Designing a minibinder against Clostridium CheW

Target, the chemotaxis protein CheW: MNSYFEEQIEENDTISEKYITFYIDKEYYAIEIKYVLEIIGIQPITEIPKTPEFIKGIINLRGKIIPVMDVRTKFNKEFVQYHERTCIIVVEVDRVPTGLIVDGVSEVLKIEDHMISAVPSQEHEHTYIKGIGRIGEDIRIILDCKELIDGIEIY

Starting binder, 85 residues: MSKESKKEELKRFEETIKEMFEKVKELVKKAKGASPEEREKLYNEILDLMFEAFAYIFDFYENDLEMGYLAYRAVILKFNSLLDQ

Predicted structure:
């Protein structure tokens, strides 16, 4: 019996179940690792005037211009001064790289679809929240990376 | 503001952005033939020009955040395309 089934490995499904986790204050979030290009420490940011607070500006990463978004203020929280643990998660959506500024990165987790619960619509006012992932007693707010970057929300 | 005046403003905005694209294109071409030190200086000039474009976009669309964000992302895509040449 040969193993024709071994040739049908779906890498994209395996990658889509892996998430990078990060935190803002005491809340933990997750995005699919397939969007993540790299994680770097905070760098000098060239700020753009007259933008929403979450459009922080641009950075120069090895000759590439990377727009950066402040995730805390995207979540309509007050800005907090950056520190040595502040990270930039560089993601790519539709071939446009974007840096996500977060309080810190935690771990890479496998979060299977059955572990993710939908959020009721009246509590889900933000299009970028995909659901709640439960890993044992730990929870993670699962984000839709594309909606996070593309969405403009009126507050 | 009249309908005609708004069309004129948009045309000037688009022409200004196109001029910035051409300046970046020229700087990228110049950087290809430059020494490592001159190349870094040219890339800083490109960065400054891109910052000017982004500031101009949000100034132009100060009362239309959705259009400002769309223009910002479109201009980033174009700048990155020019940098890849």
């Amino acid at each position: 019996m040969n193993s024709y089934f071994e040739e049908q490995i779906e890498e994209n499904d395996t990658i889509s179940e892996k998430y990078i986790t990060f935190y803002i204050d005491k809340e933990y979030y997750a995005i699919e690792i397939k969007y993540v290009l790299e994680i770097i420490g905070i760098q000098p940011i060239t700020e753009i005037p007259k933008t929403p607070e979450f459009i922080k500006g641009i950075i120069n990463l090895r000759g590439k211009i990377i727009p950066v978004m402040d995730v805390r203020t995207k979540f309509n929280k007050e800005f907090v001064q950056y520190h040595e643990r502040t990270c930039i998660i560089v993601v790519e959506v539709d071939r446009v790289p974007t840096g996500l500024i977060v309080d810190g990165v935690s771990e890479v987790l496998k979060i299977e679809d059955h572990m993710i619960s939908a959020v009721p619509s009246q509590e889900h006012e933000h299009t970028y929240i995909k659901g709640i992932g439960r890993i044992g007693e730990d929870i993670r707010i699962i984000l839709d990376c594309k909606e996070l970057i593309d969405g403009i929300e009126i507050y | 503001m009249s309908k005609e005046s708004k069309k004129e403003e948009l045309k000037r905005f688009e022409e200004t952005i196109k001029e910035m694209f051409e300046k970046v294109k020229e700087l990228v071409k110049k950087a290809k033939g430059a020494s490592p030190e001159e190349r870094e200086k040219l890339y800083n000039e490109i960065l400054d020009l891109m910052f000017e474009a982004f500031a101009y976009i949000f100034d132009f669309y100060e009362n239309d955040l959705e259009m400002g964000y769309l223009a910002y992302r479109a201009v980033i895509l174009k700048f990155n395309s020019l940098l890849d040449q």

The binder meets CheW with its second and third helices. The site is largely hydrophobic, with target residues I58, I65 and P67 on strands, a loop running from T46 to I55, and another patch around I149 and I152. The target's K50 and D150 offer charges. All structures and effects on binding described here come from computation, not experiment. Each variant is compared with the working design, the best one so far.

1. Q: Does the F58→M variant lose or gain affinity relative to the working design? A: It is predicted to lose affinity. The binder's F58, on helix 2, rests against target I48, T51 and I55. With methionine the complex cannot be placed reliably, which suggests that a flexible chain is a poor substitute for the flat ring.

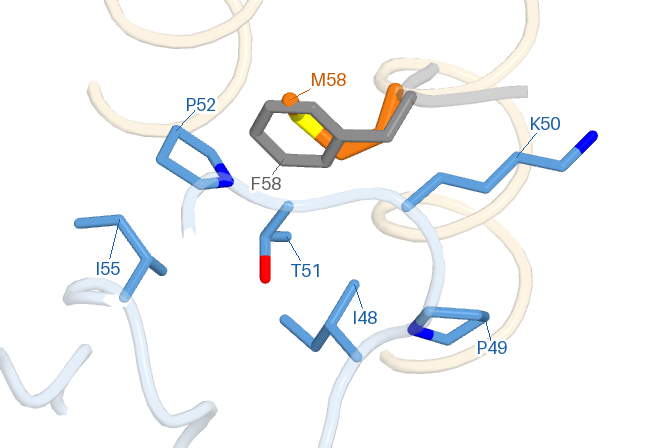
F58→M near target I48, T51 and I55, with the old side chain gray, the new one orange and target residues blue. These views use one predicted model apiece and draw its polar contacts as dashes; the text follows the consensus of the predictions, so the two can differ.

2. Q: Which binds more strongly, N80→L or the working design? A: The working design, by prediction. The binder's N80, on helix 3, only grazes target I65 and P97. Leucine might seem to suit these greasy neighbors, but it yields no dependable model of the complex, and the contacts do not explain why.

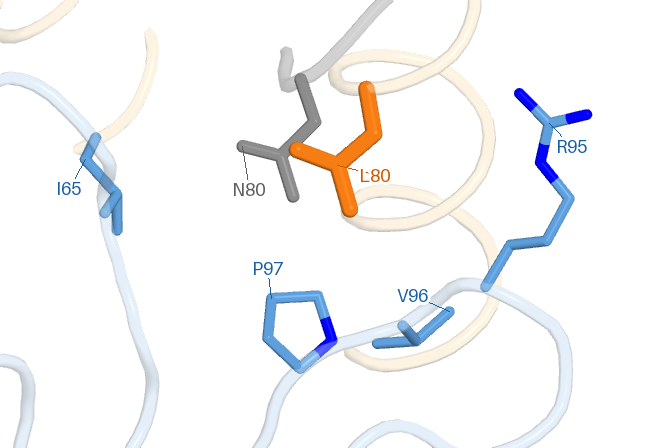
N80→L beside target I65, V96 and P97.

3. Q: Is R73→A bad news for binding? A: Yes, predicted binding suffers. The binder's R73, on helix 3, forms a salt bridge with target D150. Alanine has neither the reach nor the polar tip, and the binder's placement becomes uncertain. The position probably needs a side chain that can reach polar partners.

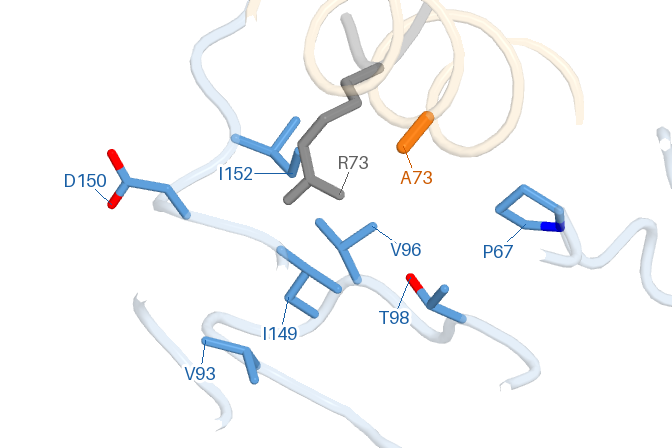
R73→A with target V96, T98 and D150.

4. Q: Does N80→W improve the fit to the target? A: No, modelled binding is about unchanged. Where asparagine hardly reaches the target, tryptophan lies against K64, I66, V96 and P97. Elsewhere, binder Y69 picks up target F54 and binder L70 picks up target I152, while binder Y72 loses target I48 and P67. Gains and losses may cancel, and N80 stays.

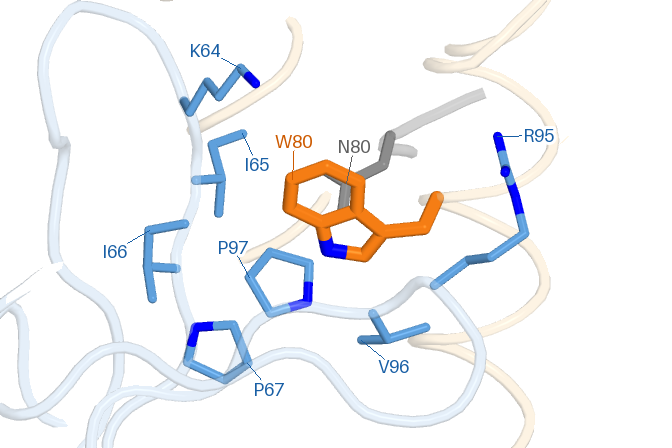
N80→W among target K64, I66, V96 and P97.

5. Q: Does Y69→F outperform the working design? A: No, it is predicted to underperform. The binder's Y69, on helix 3, touches target I55, D150 and I152 and hydrogen-bonds to the backbone of I149. Phenylalanine lacks only the hydroxyl, yet no trustworthy complex emerges, so that hydrogen bond likely contributes.

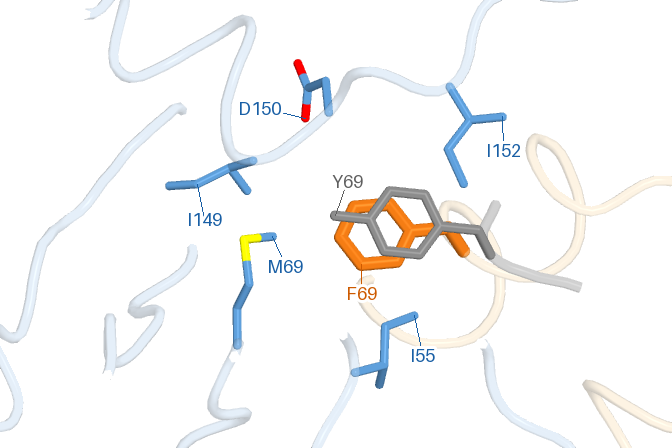
Y69→F near target I55, I149, D150 and I152.

6. Q: Is affinity lost or gained with Y69→T? A: Lost, according to the prediction. Threonine has a hydroxyl, but is probably too short to carry it to the backbone of target I149 or to cover I55 and I152 as the ring does. The binding arrangement is left unresolved.

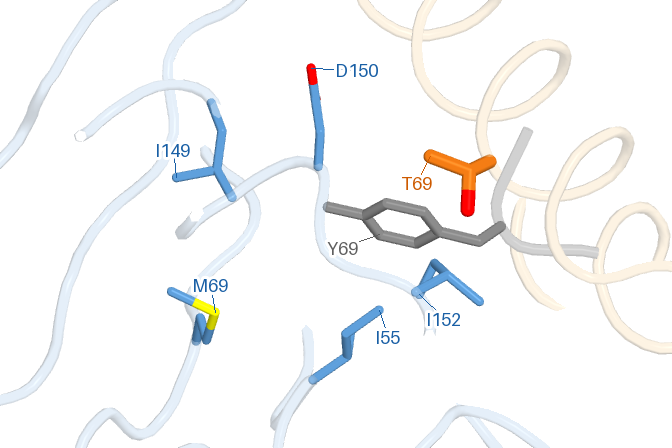
Y69→T with target I55, I149 and I152.

7. Q: How does R73→F rank against the working design? A: The working design is expected to bind more strongly. Phenylalanine offers bulk but cannot pair with target D150, and the binder finds no convincing placement. Taken with the alanine result, this suggests that size alone does not replace arginine's flexible, charged chain.

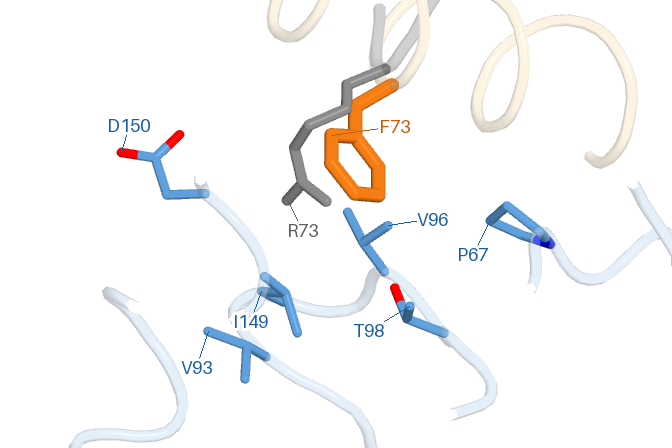
R73→F near target V93, V96, T98 and D150.

8. Q: Does L47→F spell trouble for binding? A: No, predicted binding rises. The binder's L47, on helix 2, contacts target N60 and I65. Phenylalanine keeps both and also reaches T46 and I58, apparently covering surface that leucine leaves open. F47 joins the working design.

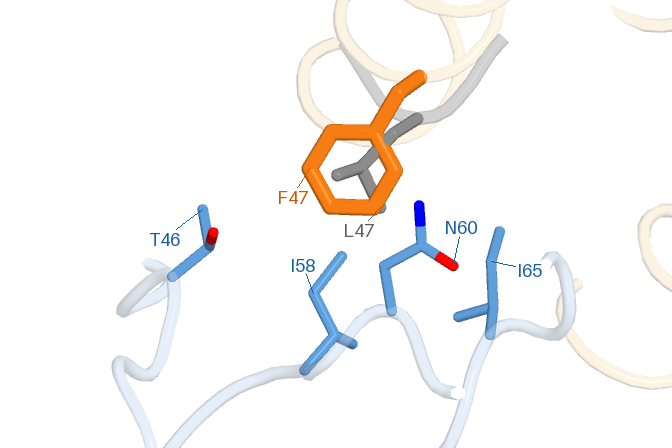
L47→F among target T46, I58, N60 and I65.

9. Q: Does A55→K make the interface more complementary? A: No, computed binding stays about the same. The binder's A55, on helix 2, sits against target P49, and lysine keeps that contact, presumably through its hydrocarbon stem. A salt bridge appears between binder D84 and target K64 without evident benefit. A55 is retained.

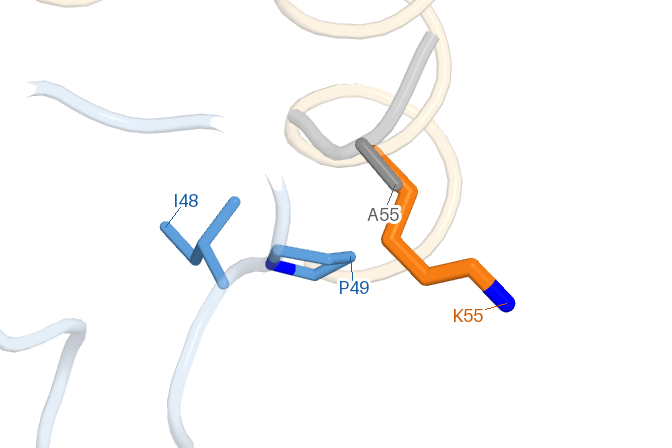
A55→K beside target I48 and P49.

10. Q: Does E66→K outdo the working design? A: No, they are predicted to perform alike. The binder's E66, on helix 3, just brushes target I152, whereas lysine settles against it. Tolerance of a charge reversal suggests a peripheral position, and the mutation is not kept.

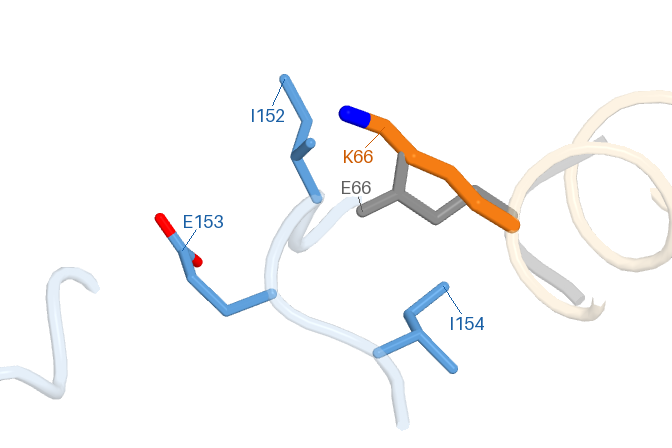
E66→K near target I152, E153 and I154.

11. Q: Does the Y43→N variant lose or gain affinity? A: It gains predicted affinity. Neither tyrosine nor asparagine at this helix 2 position makes lasting contact with the target, so the contacts do not explain the gain. An indirect effect on the binder's own structure is possible. N43 is carried forward alongside F47.

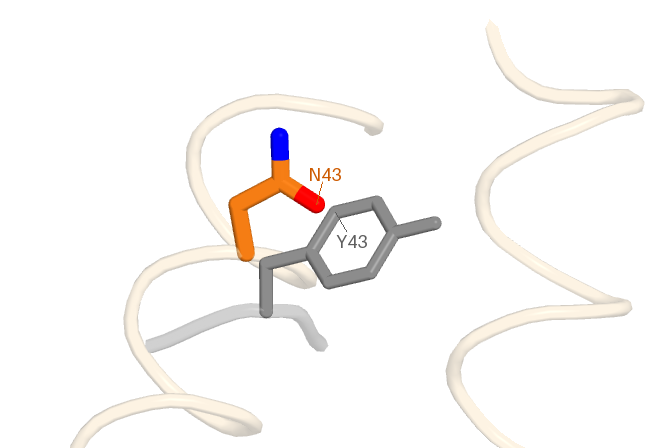
Y43→N, with no target residue close enough to be drawn.

12. Q: Which is the stronger binder, Y69→W or the working design? A: The working design, in the model. Tryptophan keeps tyrosine's contacts with target I55 and I152 and a hydrogen bond to the I149 backbone, and it also leans on I149. However, binder F47 loses target N60, binder F58 loses target K50, and binder L65 loses target I154. The larger ring may nudge the binder out of position, so preserving the hydrogen bond is not enough.

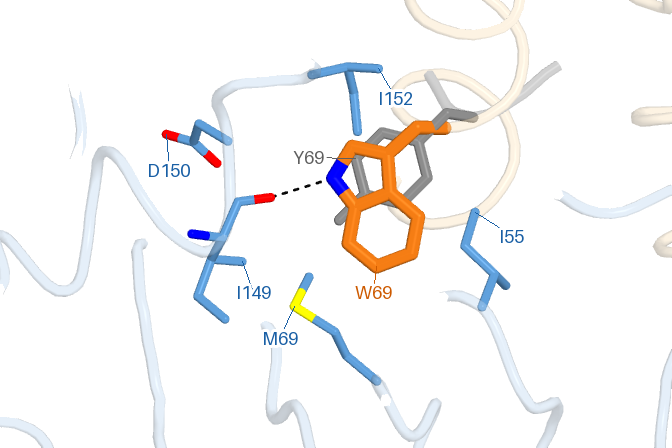
Y69→W among target I55, I149 and I152.

13. Q: Is F58→Y bad news for binding? A: Yes, predicted binding falls sharply. In the working design, binder F58 now lies along target K50, T51 and P52, and tyrosine touches the same residues. The contacts do not account for the drop, though the hydroxyl may be crowded or buried without a partner.

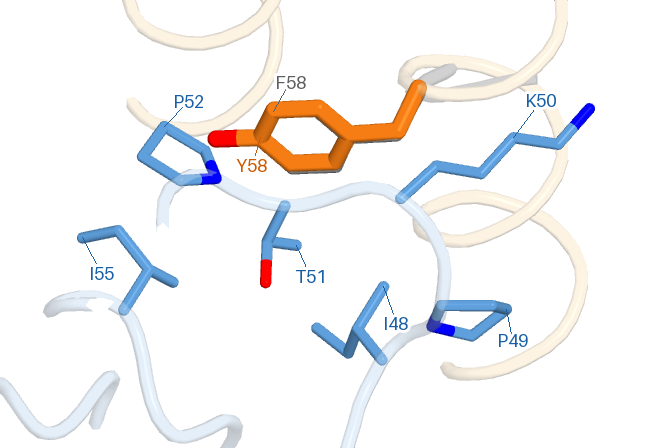
F58→Y beside target K50, T51 and P52.

14. Q: Does A55→D improve the match with the target? A: No, modelled binding worsens. Alanine's contact with target P49 gives way to a glancing touch on I48 and P49. Aspartate holds its charge close to the backbone, which probably suits this nonpolar spot less than alanine's methyl or lysine's long stem.

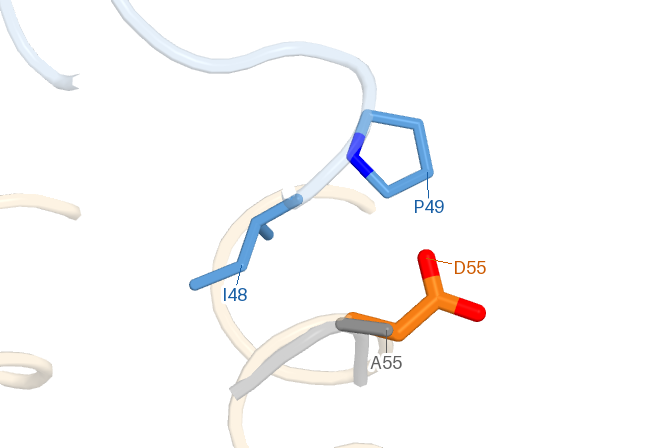
A55→D beside target I48 and P49.

15. Q: Does F54→L outperform the working design? A: No, their computed binding is similar. The binder's F54, on helix 2, meets target I48, I58 and I65, and leucine keeps I48 and I58. Binder E66 also loses target I152, and binder Y72 loses target I48. A smaller hydrophobic side chain seems adequate, but F54 stays.

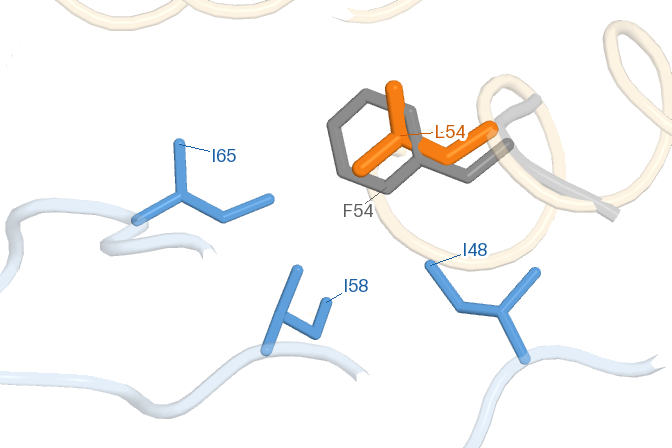
F54→L with target I48, I58 and I65.

16. Q: Does M50→I cost affinity or add it? A: Neither, by prediction. At binder position 50, on helix 2, methionine and isoleucine both rest on target I65. Either nonpolar shape appears to serve, and M50 remains.

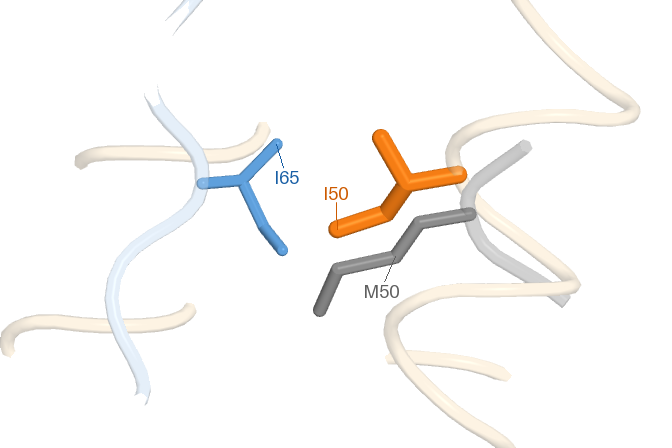
M50→I next to target I65.

17. Q: How does Y72→M rank against the working design? A: The variant is predicted to bind far more strongly. The binder's Y72, on helix 3, touches target I48, I55, I58 and P67 and hydrogen-bonds to the backbone of G57. Methionine keeps only P67. Meanwhile binder R73 leaves target D150, lies against V96, and hydrogen-bonds to T98 and the backbone of V93. The slimmer side chain may let helix 3 settle more favorably, despite making fewer contacts itself. M72 is kept.

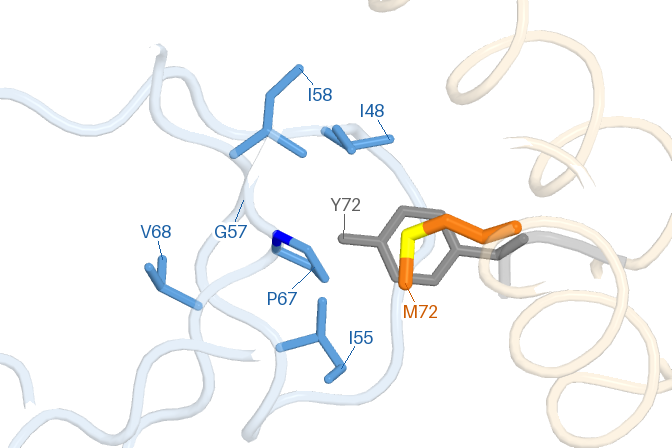
Y72→M among target I48, I55, G57, I58 and P67.

The best design overall carries Y43→N + L47→F + Y72→M. It is predicted to bind far better than the starting binder, and its interface is modelled with confidence.

Final sequence: MSKESKKEELKRFEETIKEMFEKVKELVKKAKGASPEEREKLNNEIFDLMFEAFAYIFDFYENDLEMGYLAMRAVILKFNSLLDQ

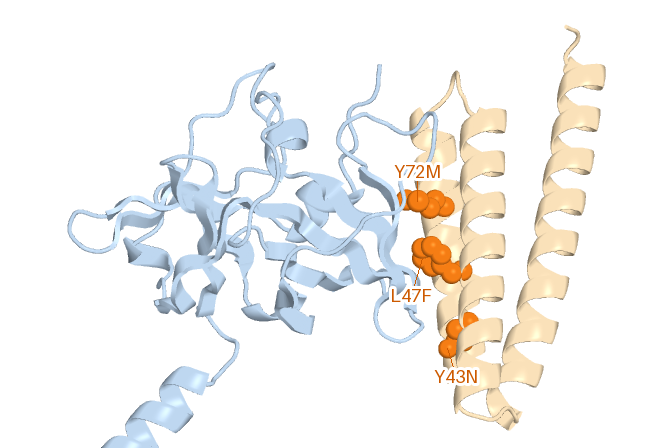
The final complex, with the target pale blue, the binder pale orange and the side chains that differ from the start as orange spheres.

What does this target want from a binder? The predictions favor a broad hydrophobic face with a few well-placed polar groups. On helix 2, they favor phenylalanine over leucine at 47, where it spans target T46, I58, N60 and I65. They also favor phenylalanine at 58, against the target's K50 to P52 loop. Binder positions 50 and 54 each accept another nonpolar side chain. Binder F51 covers target T46, I48 and P49, and binder D59 and E62 pair with target K50, though these positions are untested.

On helix 3, the predictions favor tyrosine at 69, whose size and hydroxyl appear to suit target I55, I152 and the I149 backbone. They favor methionine over tyrosine at 72, against target P67, and arginine at 73, which ends up engaging target V93, V96 and T98 instead of D150. Binder L65, I76, L77, F79 and L83, also untested, extend the nonpolar face. Away from the interface, asparagine is preferred to tyrosine at 43, for unclear reasons.

The predictions argue against methionine and especially tyrosine at binder position 58, phenylalanine, threonine or tryptophan at 69, alanine or phenylalanine at 73, aspartate at 55, and leucine at 80. Added contacts alone are a poor guide, since those made with K55, K66 and W80 in the binder bring no predicted gain.